User: The target is the bacterial Activator of Hsp90 ATPase homologue 1/2-like C-terminal domain-containing protein.

Target sequence: MTETKSIVVERLIPYSAEKIWRALTVPALVGEWLMQNDFAAQEGHRFTFRATPVPGWSGVTNCMVLKVEAPRLLAYSWGDGTESDSGLKTVVTWLLTPEGMATRVRMEQSGFRPADERGYIGMGSGWPRILERLEQVTSKQT

Starting minibinder: MSSSESDEEELEFLRELKESLERIYENNEPFNRVLTIFLRYYLEYILNRSTNPEIRELIRELLEILRAIEARQQ

Backbone model:
């Protein structure tokens, strides 16, 4: 069964993998570049992203942490396929690869079905701007 | 002006979105910046591909509302 599509975005961020990892995993920092959340870097931890509802989305995305290999690999589900969120049932995977003094950050969001076209279009074009925000939040850490 | 089943579904979504964004703006409600990004890029994508005048005009209105919401939330 191969009826799904993925979004893949990469960005070379001029900071260490450890510094970027903090921005990906500390809830207050994640809230600055992405959304209000109760994330914790523990496999099996369930959490939500929350914002004001819009047509097609309840304002709550249900997530679960799938993989944690600090400071290299983080994966979590984005949506559980229920009507109470966006209907999405995707997986977001972050891979951090050191390149000298910088880190190549790769984000993949996989599992978009044909019915998820609107989300696929908006997120596919929007994620690069969100990675710019990730870099900005990373740069402000002490 | 032409319409198809797909265009009518898009128009229904865009009209609902307009009602929601108008309410957010009129009531000075907070709106998440990441949502603004995702919506703006979706709308721009459709605007660049649709030849339906009604869809195009509605998207232009939506993009103006989004800009107004963003400007207020500085």
């Amino acid at each position: 069964m191969t009826e799904t599509k993925s979004i893949v975005v990469e960005r070379l961020i001029p900071y260490s993998a450890e510094k970027i990892w903090r921005a990906l995993t500390v809830p207050a920092l994640v809230g600055e570049w992405l959304m209000q959340n109760d994330f914790a870097a523990q496999e099996g931890h369930r959490f939500t992203f929350r914002a004001t509802p819009v047509p097609g989305w309840s304002g709550v995305t249900n997530c679960m942490v799938l993989k944690v290999e600090a400071p290299r690999l983080l994966a979590y589900s984005w949506g559980d396929g229920t009507e109470s969120d966006s209907g999405l049932k995707t997986v977001v995977t972050w891979l951090l690869t050191p390149e000298g003094m910088a880190t190549r950050v790769r984000m993949e969001q996989s599992g978009f079905r044909p019915a998820d076209e609107r989300g696929y279009i908006g997120m596919g074009s929007g994620w690069p701007r969100i990675l710019e925000r990730l870099e900005q939040v990373t740069s402000k850490q002490t | 002006m032409s319409s198809s089943e797909s265009d009518e579904e898009e128009l229904e979504f865009l009209r609902e979105l307009k009602e929601s964004l108008e309410r957010i703006y009129e009531n000075n409600e907070p709106f998440n910046r990441v949502l603004t990004i995702f919506l703006r890029y979706y709308l721009e994508y459709i605007l660049n591909r649709s030849t339906n005048p009604e869809i195009r005009e509605l998207i232009r209105e939506l993009l103006e509302i989004l800009r107004a919401i963003e400007a207020r939330q500085q």

Model: Every structure here is computed, and each effect reflects a model's rating of the predicted interface, not a measurement.

User: The first candidate carries L17Y, R33Q and L39W. Binder L17 rests on target P55, R33 lies against the like-charged target R133, and L39 grazes target V54. What happens?

Model: It underperforms in silico, so the starting design remains the current lead. Y17 adds target V54 and Q33 hydrogen-bonds to R133, while W39 still only grazes V54. Elsewhere, binder F31 loses target T52 and binder L35 loses target M35, which may outweigh those gains.

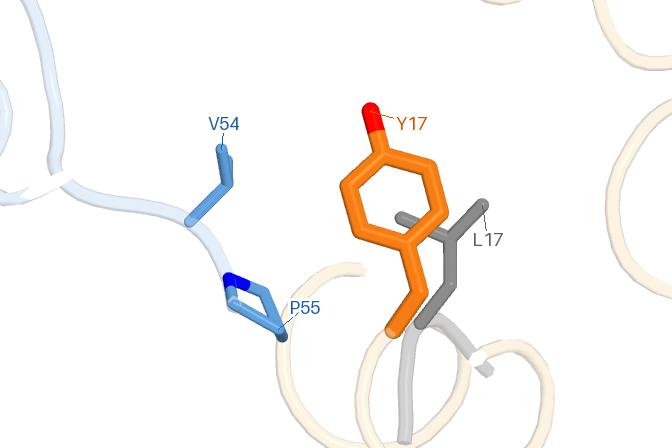
L17Y beside target V54 and P55, with the old side chain gray, the new one orange and target residues blue. Throughout, dashed lines are the polar contacts of just the one model drawn; only those that persist from model to model count as bonds in the text.

User: What about R33K, L35Y and F38Y? R33 meets target R133, L35 touches target M35, A51 and W57, and F38 covers target G122, M123, G126 and I130.

Model: The trio is predicted to diminish binding sharply. K33 has no stable contact, Y35 trades target M35 and A51 for V54, and Y38 loses I130. The tyrosines may be too bulky or polar for these largely nonpolar spots.

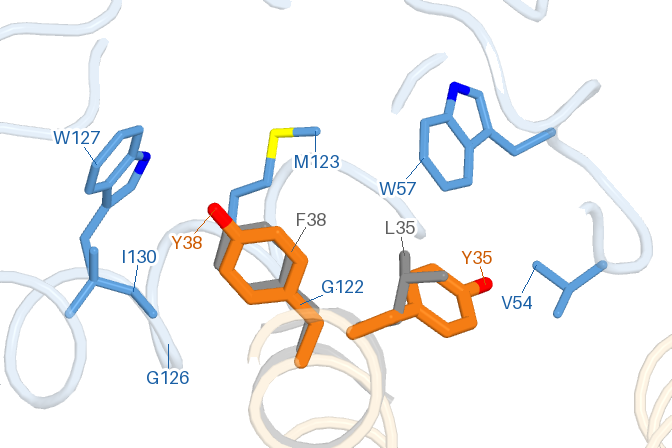
F38Y and L35Y with target V54, W57, M123, G126 and I130.

User: And F38M with Y45N? F38 lies on the target helix from G122 to I130, and Y45 touches target I121.

Model: This pair underperforms the current lead in silico. N45 keeps I121, but M38 holds only M123 and I130, losing G122 and G126. Glycines leave a helix backbone exposed, and a flat ring probably covers it better than a flexible chain.

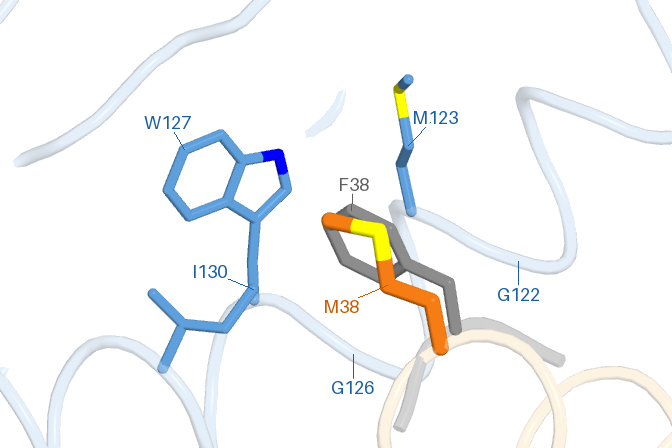
F38M against target G122, M123, G126 and I130.

User: How do E16L and N32M fare? E16, in the binder's first helix, touches target P55, and N32, in its loop, touches target A51.

Model: They underperform badly in silico. L16 keeps P55, and M32 adds target M35 as binder L35 loses it. These small shifts don't explain so large a drop.

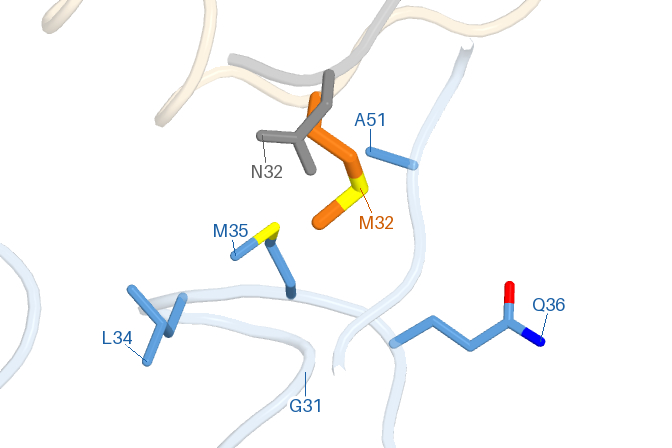
N32M near target L34, M35 and A51.

User: Next come F13Y, F31Q and N32W. F13 sits against target P55 and R118, F31 against target T52 and V54, and N32 against target A51.

Model: Together they are predicted to diminish binding. Y13 keeps its partners, but the loop rearranges: Q31 hydrogen-bonds to target Q36, and W32 takes over T52 and V54. Binder P30 loses its backbone hydrogen bond to T52, and binder R33 leaves R133. The altered loop is the likely cost.

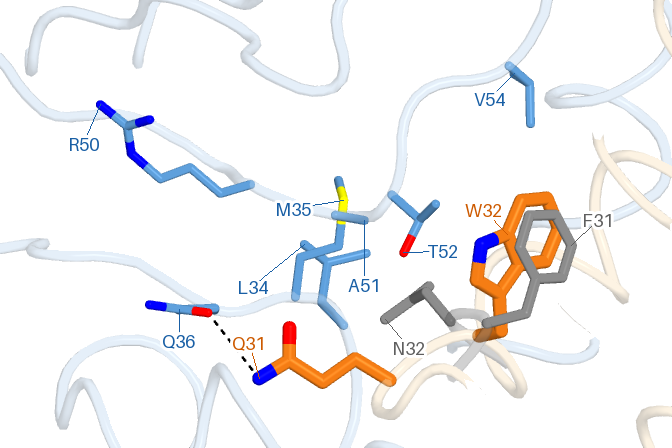
N32W and F31Q with target Q36, A51, T52 and V54.

User: Suppose F13Y comes with L35V instead. F13 touches target P55 and R118, and L35 touches target M35, A51 and W57.

Model: Predicted binding is essentially unchanged, and the current lead stays. Y13 keeps both partners, while V35 retains only W57. A smaller aliphatic residue seems tolerable at 35.

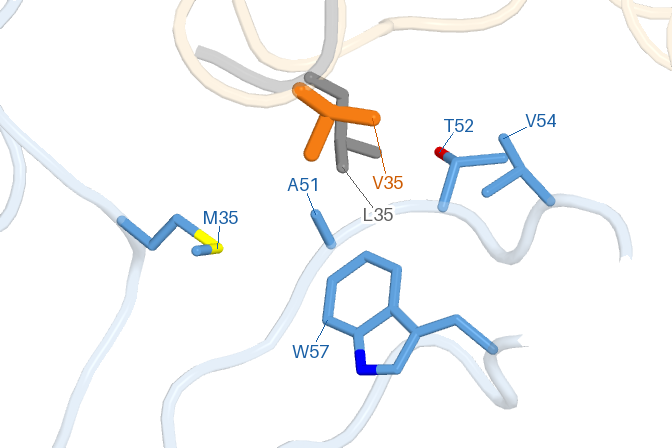
L35V beside target M35, A51 and W57.

User: What of F13L, L17P and L35F? F13 and L17 share target P55, F13 also meets R118, and L35 reaches target M35, A51 and W57.

Model: The candidate underperforms severely in silico. The model cannot place the binder reliably, so no new contacts can be read. Proline may disrupt the first helix, and phenylalanine may crowd position 35, but neither is isolated.

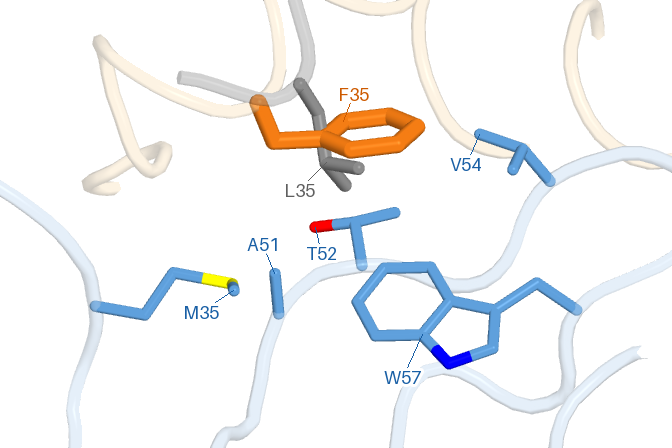
L35F with target M35, A51, V54 and W57.

User: Another combines F13L, I37R and L39V. F13 touches target P55 and R118, I37 lies on target G126, R129 and I130, and L39 brushes target V54.

Model: These mutations are predicted to diminish binding greatly, again leaving the binder's position uncertain. Arginine at 37 would bring positive charge near target R129 and R133, a plausible penalty, though losing the ring at 13 could also matter.

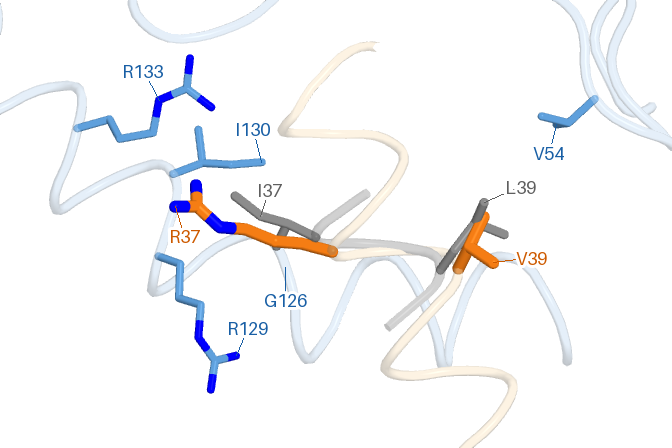
I37R and L39V with target V54, G126, R129, I130 and R133.

User: And L35F with F38E? L35 contacts target M35, A51 and W57, and F38 contacts target G122, M123, G126 and I130.

Model: In silico the pair underperforms by a wide margin, with no trustworthy docking arrangement. Glutamate would put a charge on a nonpolar patch, which is probably costly, and the larger residue at 35 may add to the problem.

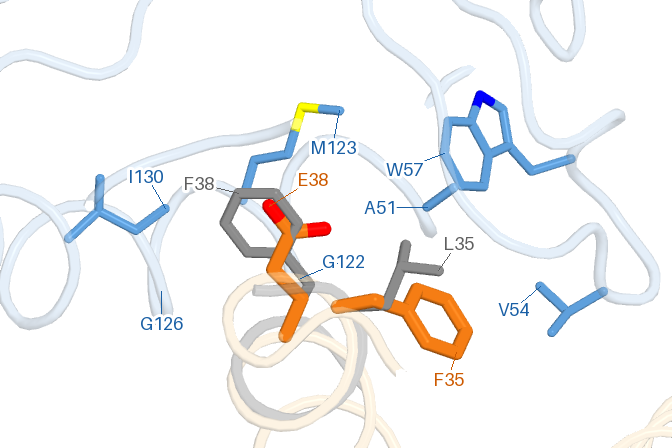
F38E and L35F with target V54, W57, G122, M123 and I130.

User: What about V34A, R40V and Y45H? V34 touches target L34 and I130, R40 has no lasting target contact, and Y45 touches target I121.

Model: This candidate is predicted to boost binding and becomes the current lead, carrying all three mutations forward. A34 keeps only target L34, V40 stays clear of the target, and H45 keeps I121. Binder F38 gains target W127, binder L17 gains V54, and binder N32 takes over target M35 from binder L35. The smaller alanine may let the helix settle more snugly, though the credit cannot be divided.

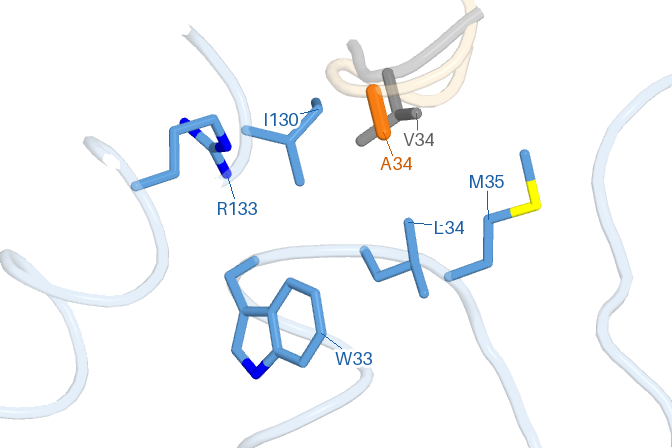
V34A near target W33, L34 and I130.

User: From there, how do F13V and Y41W do? F13 touches target P55 and R118, and Y41 lies on target S125 and G126.

Model: They are predicted to diminish binding substantially. W41 keeps the same partners, but V13 hardly reaches either of its own. Binder P30 also loses its hydrogen bond to target T52, and binder N32 loses target M35. Valine is probably too short to span P55 and R118, although tryptophan's bulk may contribute.

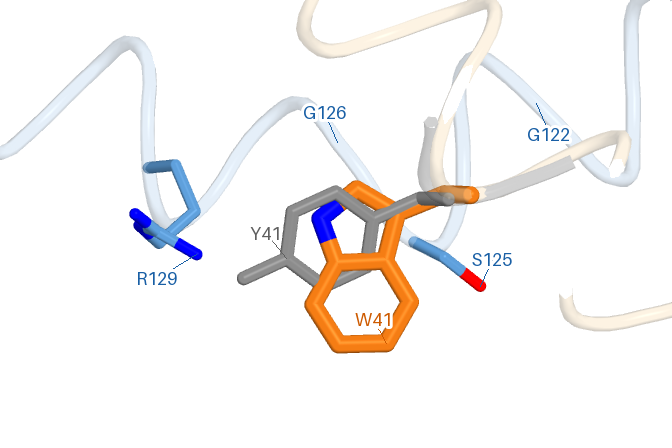
Y41W against target S125 and G126.

User: And I24V with Y41G? I24 touches target T52, and Y41 covers target S125 and G126.

Model: The pair outperforms in silico, so both mutations join the current lead. V24 only skims T52, and G41 only skims target I121, G122 and S125. Lighter contacts don't readily explain a gain. Removing the ring may ease the fit between binder and target helices, but I24V could also be responsible.

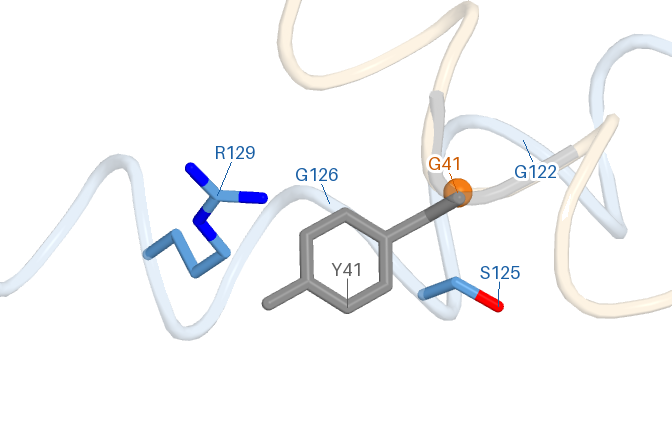
Y41G facing target G122, S125 and G126.

User: Now take F38H and Y42L. F38 spans target G122, M123, G126, W127 and I130, while Y42 touches target I121 and R118 and hydrogen-bonds to the latter.

Model: Against the current lead, this underperforms in silico. H38 retains only G122 and M123, and L42 keeps its packing but cannot make the hydrogen bond. Both losses probably count, even though binder A34 picks up target I130.

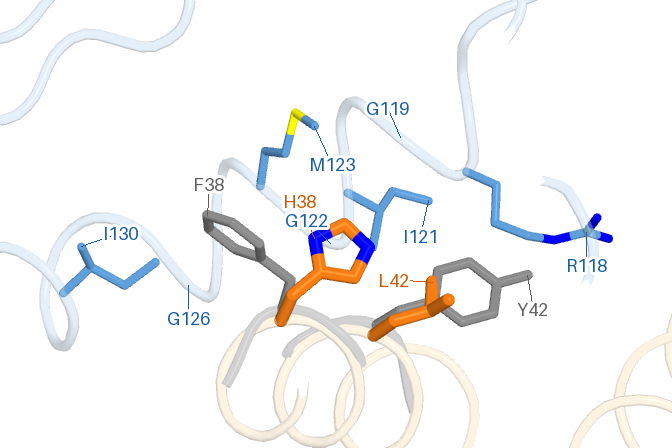
F38H and Y42L with target R118, I121, G122 and M123.

User: What about N32V and F38T? N32 hydrogen-bonds to the backbone of target L34 and touches target M35 and A51. F38 covers the target's G122 to I130 patch.

Model: The combination is predicted to diminish binding. V32 keeps only A51, having no side-chain group for the hydrogen bond, and T38 reaches only G122. Threonine likely leaves much of the patch uncovered.

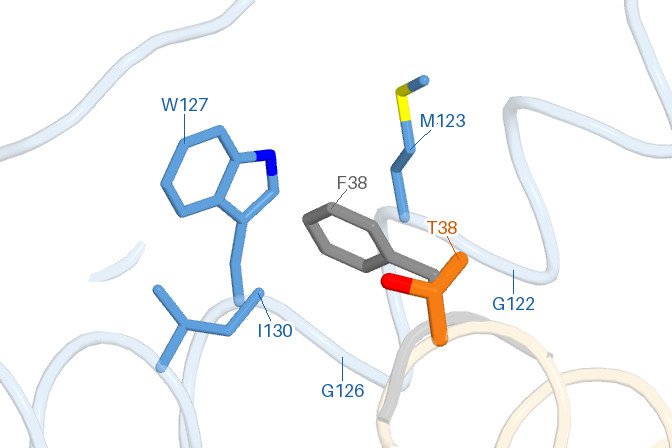
F38T with target G122, M123, G126, W127 and I130.

User: How about E10Y, F38V and G41Y? E10 forms a salt bridge with target R118, F38 covers that same patch, and G41 grazes target I121, G122 and S125.

Model: In silico this underperforms heavily. Y10 has no stable partner, and V38 touches only G122. The restored Y41 meets target S125 and hydrogen-bonds to R129, which apparently cannot offset losing the salt bridge and the ring at 38.

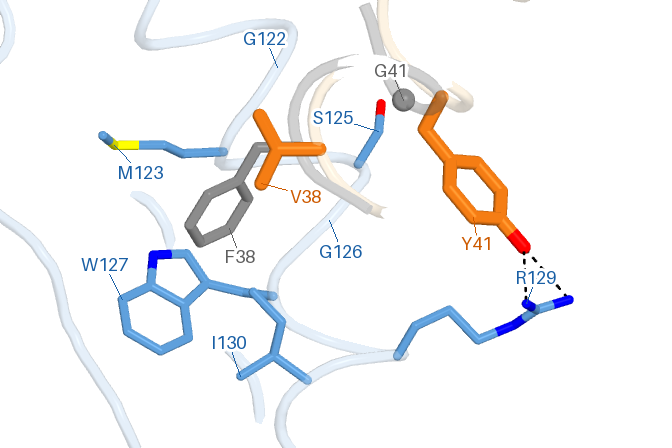
F38V and G41Y with target G122, S125, G126 and R129.

User: And E9Y with N32D? E9 brushes target R118, while N32 hydrogen-bonds to target L34 and touches target M35 and A51.

Model: These are predicted to diminish binding steeply, and the binder docks differently. Y9 hydrogen-bonds to target R129 and E132, while D32 moves to target R118 and G119. Charge at 32 may unsettle the loop's usual seat, but either mutation could drive the shift.

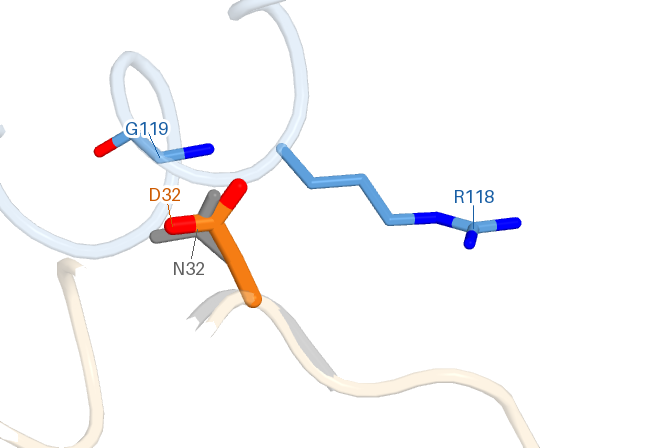
N32D near target R118 and G119, with the old binder laid onto the new pose.

User: What do F13Y, E16A and N28G do? F13 touches target P55 and R118, E16 touches P55, and N28, in the loop, makes no lasting target contact.

Model: The candidate roughly matches the current lead in silico and does not replace it. Y13 and A16 keep the same partners, and G28 stays off the target. Either ring seems to serve at 13, and the charge at 16 appears dispensable.

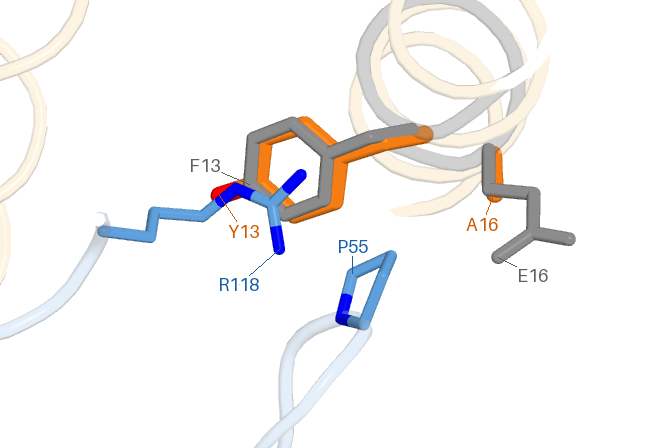
F13Y and E16A beside target P55 and R118.

User: And E9L, E16S and G41Q? E9 grazes target R118, E16 touches target P55, and G41 lightly meets target I121, G122 and S125.

Model: Predicted binding stays about level, so none is kept. L9 has no stable contact, S16 keeps P55, and Q41 lies on target S125 and G126. Position 41 apparently has room for a flexible side chain and does not require glycine.

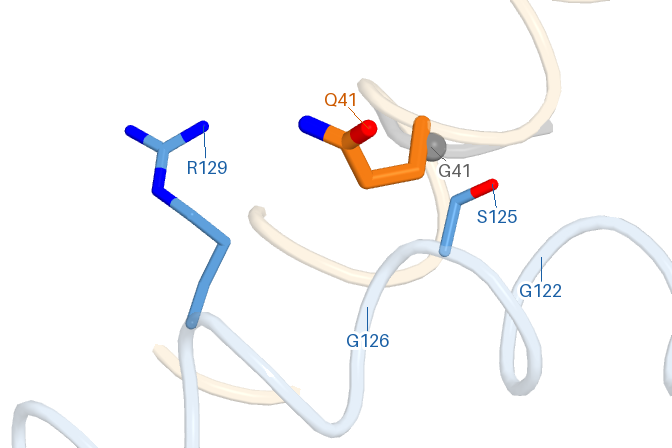
G41Q facing target S125 and G126.

User: Which design comes out best, and what does this target want?

Model: The best carries I24V, V34A, R40V, Y41G and Y45H. It outperforms the starting design in silico, with a confidently predicted interface.

Its sequence: MSSSESDEEELEFLRELKESLERVYENNEPFNRALTIFLVGYLEHILNRSTNPEIRELIRELLEILRAIEARQQ

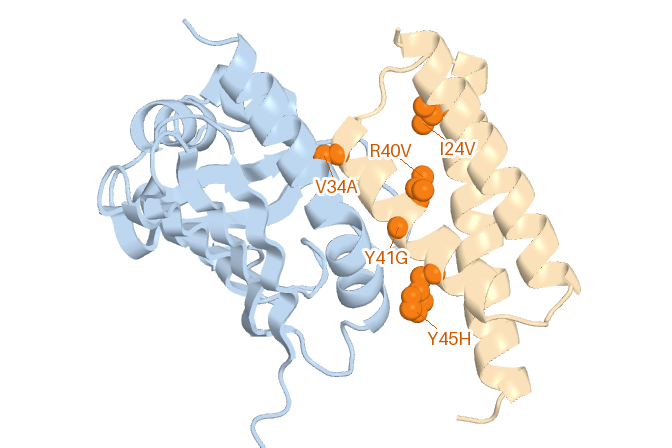
The whole final complex, with the target pale blue, the binder pale orange and side chains that differ from the start as orange spheres.

Mutations always came in groups, so preferences at single positions are inferences. The predictions favor phenylalanine at binder position 38, lying across target G122, M123, G126, W127 and I130, since every candidate replacing it fell behind. Beside it, they favor nonpolar I37 on the same target helix, and leucine or valine at 35 against target W57.

Around target R118, they favor binder E10 for its salt bridge, Y42 for its hydrogen bond, and phenylalanine or tyrosine at 13, which also reaches target P55. In the binder's loop, they favor F31 on target T52 and V54, and the small, neutral N32 bonded to the backbone of target L34.

Alanine suits binder position 34, glycine or glutamine suits 41, and histidine at 45 still covers target I121, while 16 accepts alanine or serine. The predictions argue against aromatics at 35, smaller aliphatic residues at 13, proline within the first helix, and charge at 32, 37 or 38.